# A nanobody against a TNase-like domain, substitution by substitution

We start with a 126-residue nanobody whose CDR3 lies alongside a strand of its target, a TNase-like domain-containing protein from Gammaproteobacteria. Every structure and binding effect here is computed; none is measured.

Our nanobody: EVQLVESGGGLVQPGGSLRLSCAASGRTSSLAIMAWFRQAPGQEREFVAGINLLGGSTLYADSVRGRFTNSRDNSKNTLYLQMNSLRAEDTAVYYCAAARAGKIVPLGRPEFYDYWGQGTLVTVSS

Its target: MLDGDTIEVLQDKKPVRIRLANIDAPEKKQAFGRWSTNQLKGLVAALPVTVTYTQTDRYGRIIGRVFTANGTEANRFMVQSGAAWVYDKYNSDNSLPALQRAAQEQKRGLWADSQPVPPWEWRHSK

Folding the sequences together gives this model.
């Protein structure tokens, strides 16, 4: 586990880094960063996951959608629970904005903060 | 073992519609992904649409987005492809494919799918 939007899985005994598509989680040292990481870790830690992708980034990381054996998509779970932001500029999942809005209305996770800072803005202030 | 059988292909005029079916039988509980590919003469197989059987999420190739719809009948292990606003460039043999759970699947790469149907021909011509 690297943070709330990146996991490492084994493929043929080699570690492969998966960046969760469509979302951006709080950075490790940002408010809710550790909490967000723990949410993802709790979801994916115990069982094999299925990963689908069409893209890699310029560093060769898989940009993918991650599914647990019981059918939970980690990308959607992170948004629905208030553990990550929808990455609107590149989002390919039309259902995510509504899930984010519901999380905001119910003050879930990071949305309990009265002034939440998007991770991309937080990264620029460092 | 899983068997996939496509049906519903045929001849249609431009602007018309067709609905393809893919019936899956055998050990279908091991599957995580079902997808449609197509192959026109002289071209490589091209990803058209996919569905994650674990969570129901769908993905479409840009060339068919807004015109084609993937769906499934959970009770019958059948994948459907509704094709609307058909164009001459949609002419191809359409293949149903499936991938097992617990692995990383590059959706557009046919070699990562474990099971294939025989194909059904769709011809769009006046």

We number each chain sequentially, without an antibody scheme. In CDR3, Lys103, Val105 and Leu107 form backbone hydrogen bonds along target Val51 and Tyr53, while Ile104 nestles among target Val9, Gln11, Val16, Val51, Tyr53 and Ile62. CDR1 rests against target Thr50 and Thr52, and CDR2 meets target Phe67.

## Step 1

Grafting Ser57 to Glu, Gly102 to Thr, Lys103 to His and Leu107 to Asn onto the nanobody greatly loosens its predicted grip. Leu107 originally lies against target Thr52 and Thr54, and polar asparagine may replace it poorly. But the variant cannot be placed reliably, so we cannot single out a cause. The start remains our working design.

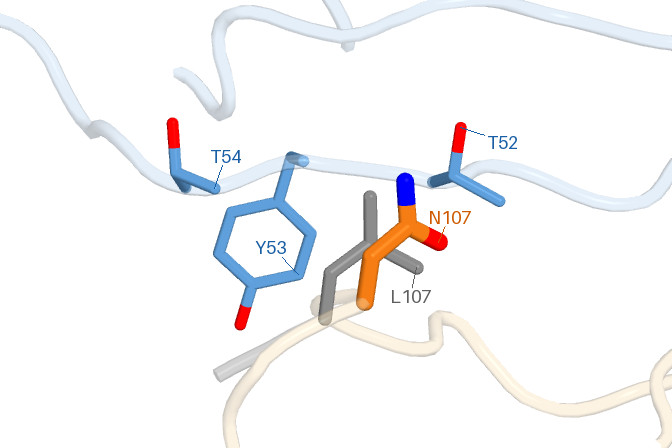
Leu107 to Asn, old side chain gray and new orange, with target Thr52, Tyr53 and Thr54 in blue. Dashes in these pictures mark polar contacts in a single prediction; the description keeps to bonds found in a majority of the models.

## Step 2

The Lys103 to Arg variant's predicted binding parallels that of the working design. Both residues are positive and bond to target Val51 through the backbone, which may be why little changes. We keep lysine.

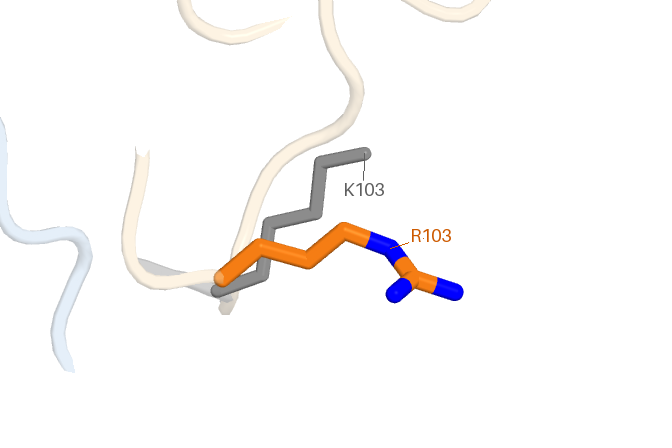
Lys103 to Arg, with no target residue near enough to draw.

## Step 3

It seems that Pro106 to Asn is favorable to predicted binding. Either residue sits against target Tyr53, so the contacts don't explain the gain. Perhaps removing proline's ring lets the neighboring backbone pair more comfortably. Asn106 joins the working design.

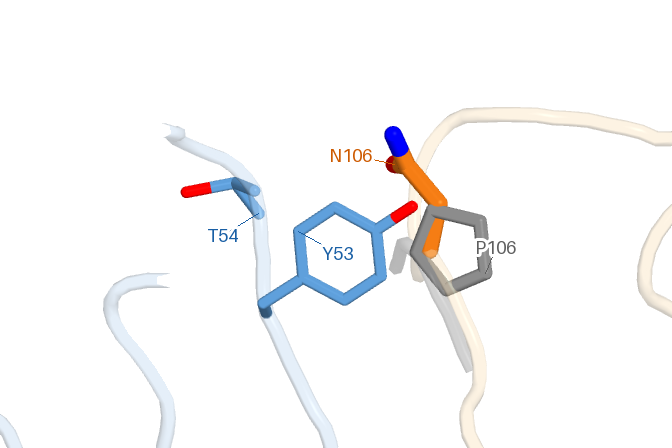
Pro106 to Asn beside target Tyr53 and Thr54.

## Step 4

Adding Gly55 to Glu, Gly102 to Met, Val105 to Thr and Leu107 to Ile improves the modelled grip. Where glycine hardly reaches the target, Glu55 meets target Phe67 and forms a salt bridge with target Arg65. Met102 keeps the backbone hydrogen bond to target Thr50 and spreads its flexible, nonpolar side chain over target Pro48, Val49, Thr50 and Ala69. Thr105 and Ile107, both branched in a way that suits strands, preserve the backbone pairing.

Elsewhere, binder Leu54 takes over from Ala32 against target Thr50, and binder Asn52 leaves target Phe67. Glu55 and Met102 are plausible contributors, though neither is tested alone. We carry all four forward.

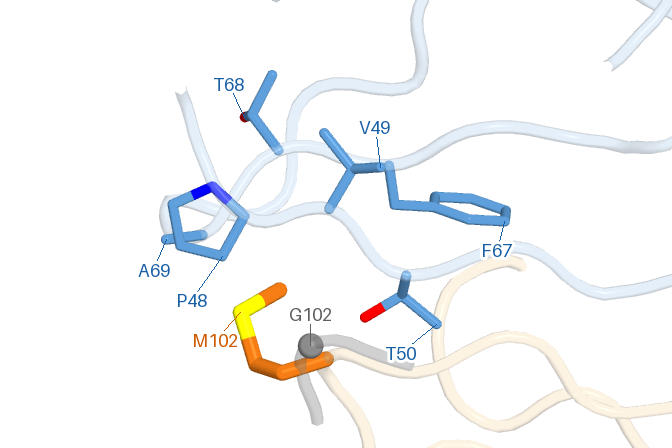
Gly102 to Met with target Pro48, Val49, Thr50 and Ala69.

## Step 5

In predicted binding, the Ile104 to Tyr variant badly underperforms the working design. Isoleucine fills a largely nonpolar patch around target Val9, Val16, Val51 and Tyr53; with tyrosine, no dependable bound arrangement emerges. The larger ring may be hard to accommodate in this version of the loop, and we keep isoleucine.

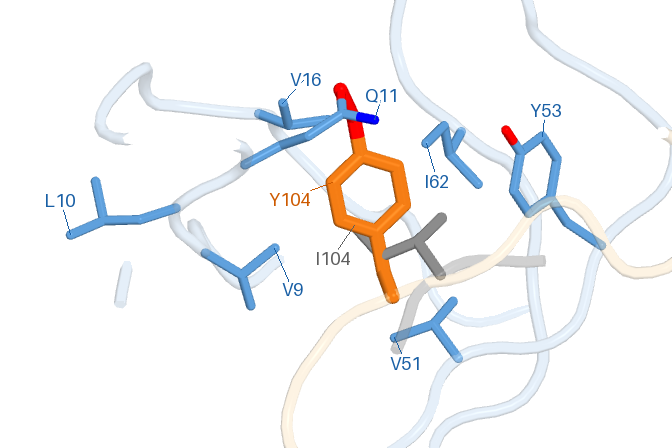
Ile104 to Tyr among target Val9, Gln11, Val16, Val51 and Tyr53.

## Step 6

Ile33 to Val appears inconsequential for computed binding. The shorter side chain only grazes target Thr52, suggesting that isoleucine's closer contact contributes little. Ile33 stays.

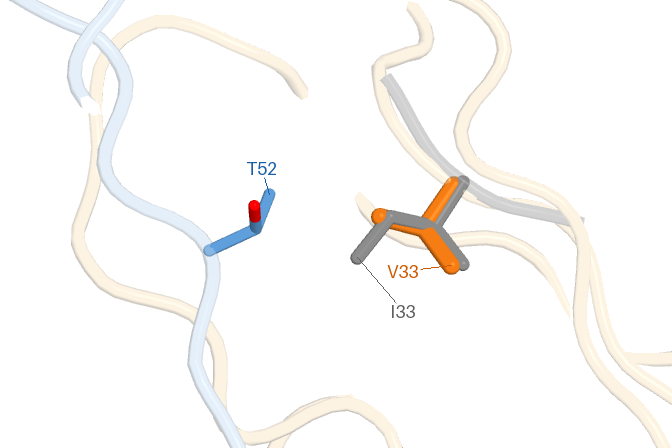
Ile33 to Val next to target Thr52.

## Step 7

Putting Asn106 to Tyr into the working design sharply weakens its predicted hold. Asparagine lies against target Tyr53, whereas the variant's position is uncertain. An aromatic ring might crowd the paired strands. We retain Asn106.

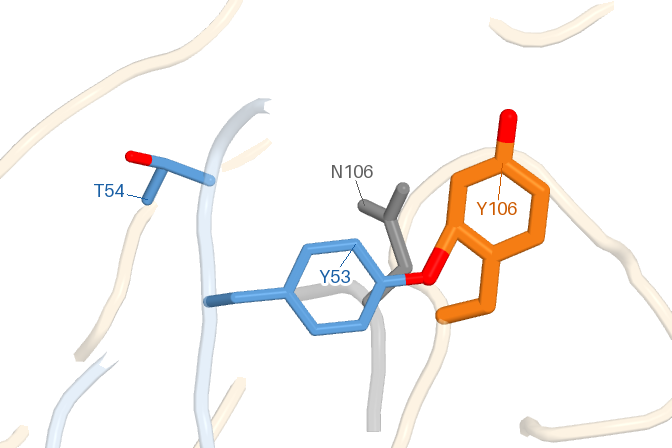
Asn106 to Tyr beside target Tyr53 and Thr54.

## Step 8

The Ala101 to Lys variant is expected to bind about as well as the working design. Despite its length and charge, lysine merely brushes target Thr50, as alanine does. We don't adopt it here.

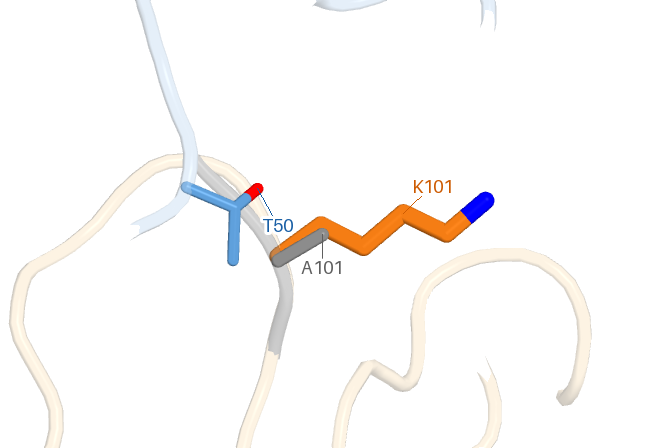
Ala101 to Lys near target Thr50.

## Step 9

Ala101 to Leu seems to make no real difference to predicted binding. Contact with target Thr50 remains marginal, so this position apparently cares little whether it is charged or greasy. Alanine stays.

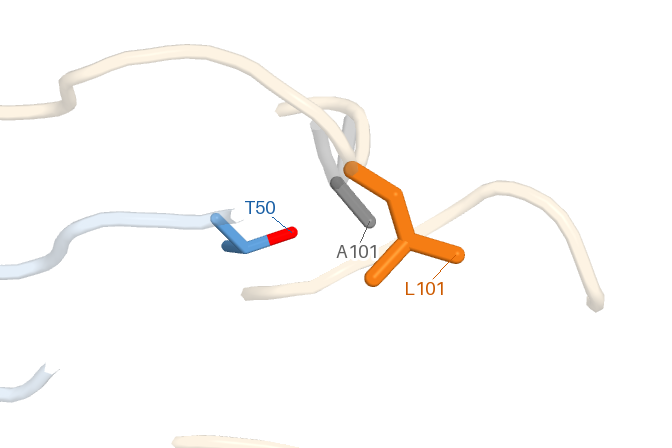
Ala101 to Leu near target Thr50.

## Step 10

Grafting Leu54 to Phe onto the working design leaves its modelled grip essentially unchanged. The ring keeps leucine's contacts with target Thr50 and Phe67 and also reaches target Gly71. Leucine presumably covers the useful surface already, and we keep it.

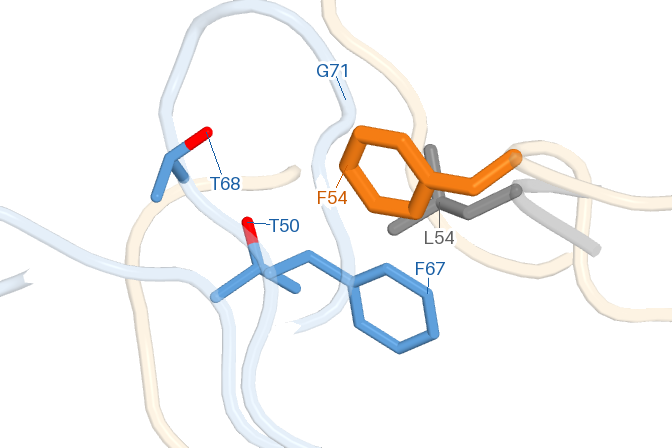
Leu54 to Phe with target Thr50, Phe67, Thr68 and Gly71.

## Step 11

The variant combining Ala101 to Lys, Ile104 to Tyr, Gly108 to Leu and Phe112 to Asp outperforms the working design in predicted binding. Tyr104 gives up isoleucine's contacts with target Val16 and Tyr53, keeps those with Val9, Gln11 and Val51, and hydrogen-bonds to the backbone of target Leu10. Leu108 settles against target Thr54, where glycine had no lasting contact, and binder Asn106 now reaches that threonine too. Lys101 and Asp112, like their predecessors, stay peripheral.

Remember that tyrosine alone is strongly unfavorable in step 5. Its companions may adjust the loop so that the ring fits, although we cannot say which matters. All four enter the working design.

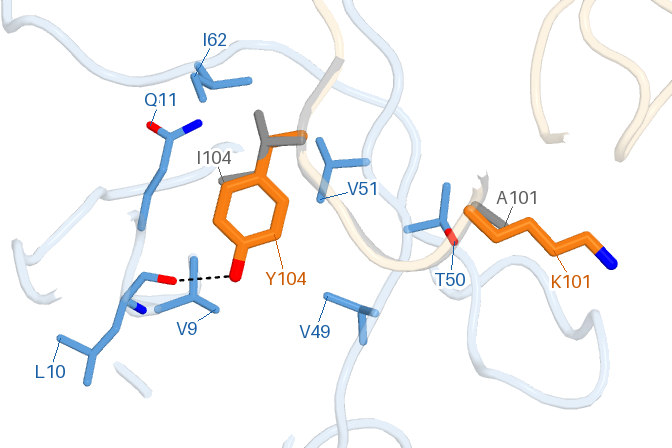
Ile104 to Tyr and Ala101 to Lys with target Val9, Leu10, Gln11, Thr50 and Val51.

## Step 12

Together, Asn52 to Arg, Glu55 to Lys, Lys103 to Arg and Tyr104 to Thr seem highly unfavorable to predicted binding. We have no trustworthy new contacts, so we reason from the old. Lys55 would put a positive charge beside target Arg65, Arg52 may lose asparagine's hydrogen bond to target Thr52, and Thr104 is probably too short to reach target Leu10. We take none forward.

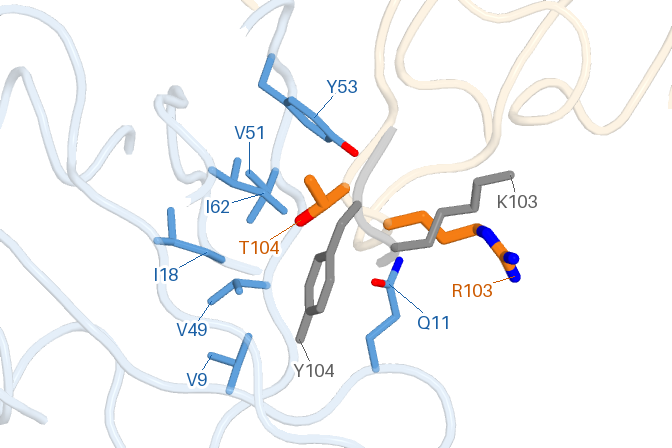
Tyr104 to Thr and Lys103 to Arg, overlaid on the earlier design's pose, with target Val9, Gln11, Val51 and Tyr53.

## Step 13

Introducing Leu54 to Tyr, Lys103 to Asp, Leu108 to Asn and Asp112 to Gln greatly loosens the computed grip, leaving no convincing complex. Asn108 may forfeit leucine's packing against target Thr54, and aspartate, a poor strand former, could unsettle position 103's pairing with target Val51. Neither explanation is tested alone, and the working design stands.

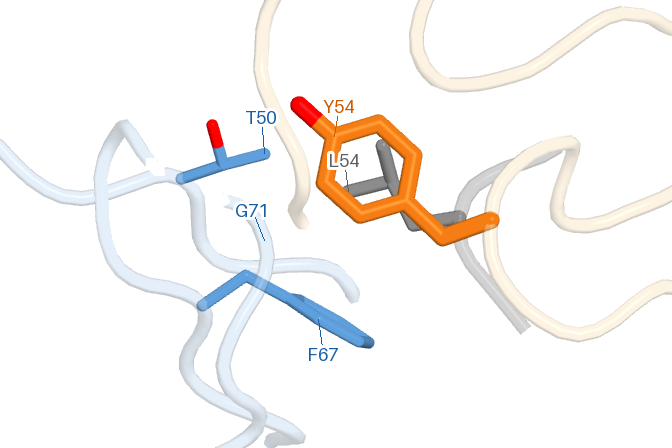
Leu54 to Tyr, overlaid on the earlier design's pose, with target Thr50, Phe67 and Gly71.

## Step 14

The Ile107 to Arg variant roughly matches the working design in predicted binding. Arginine loses contact with target Thr52 but retains target Thr54 and the backbone bond to target Tyr53, which may matter more. We keep isoleucine.

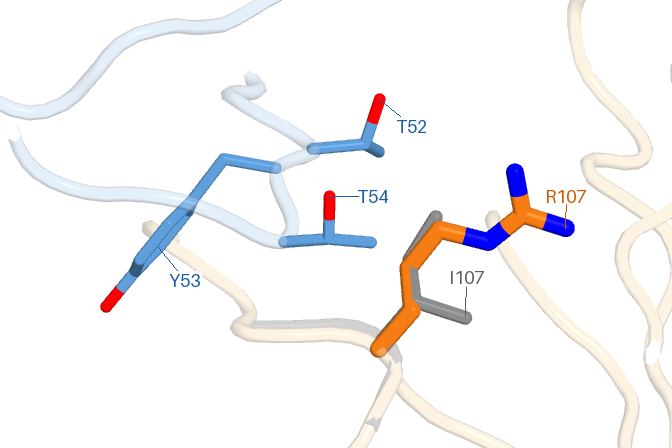
Ile107 to Arg along target Thr52, Tyr53 and Thr54.

## Step 15

It seems that Ala32 to Trp, Asn52 to Ser, Leu54 to Phe and Tyr104 to Asp are jointly very damaging to predicted binding. The variant has no reliable placement. Asp104 would bring charge against target Val9 and Val51, a likely cost, but bulky Trp32 near target Thr50, or a lost hydrogen bond to target Thr52, could also contribute. We leave these out.

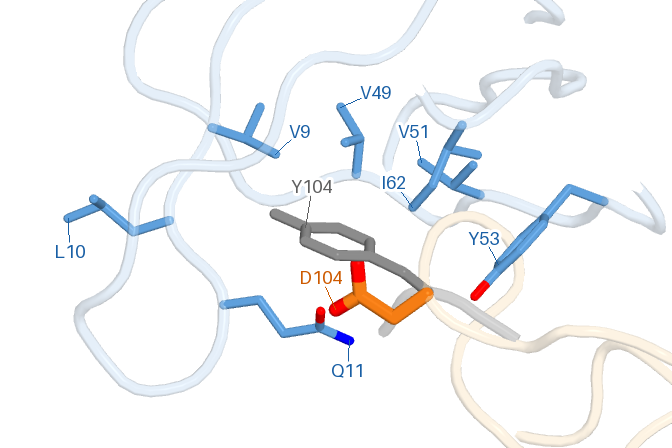
Tyr104 to Asp, overlaid on the earlier design's pose, with target Val9, Leu10, Gln11 and Val51.

## What this target wants

Our best design comes from step 11 and includes the substitutions from steps 3 and 4. It is predicted to bind far better than the start, with a confidently modelled interface.

Its sequence: EVQLVESGGGLVQPGGSLRLSCAASGRTSSLAIMAWFRQAPGQEREFVAGINLLEGSTLYADSVRGRFTNSRDNSKNTLYLQMNSLRAEDTAVYYCAAARKMKYTNILRPEDYDYWGQGTLVTVSS

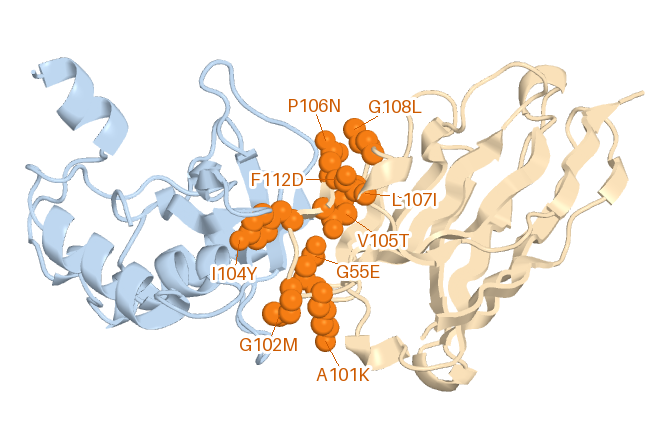
The final complex, target pale blue and binder pale orange, with side chains that differ from the start as orange spheres.

The predictions favor a CDR3 whose backbone at positions 103, 105 and 107 pairs with target Val51 and Tyr53. Around it they favor nonpolar Met102 by target Pro48 and Ala69, compact Asn106 against target Tyr53, and Leu108 on target Thr54. Position 104 suits a substantial, mostly nonpolar side chain: isoleucine, or tyrosine with its step 11 companions. In CDR2, they favor hydrogen-bonding Asn52, leucine or phenylalanine at 54, and acidic Glu55 facing target Arg65. Of the gains, only Asn106 is shown in isolation.

The predictions argue against tyrosine at 106 and, less certainly because the substitutions come in groups, against a positive charge at 55, aspartate at 103, and small polar or acidic residues at 104.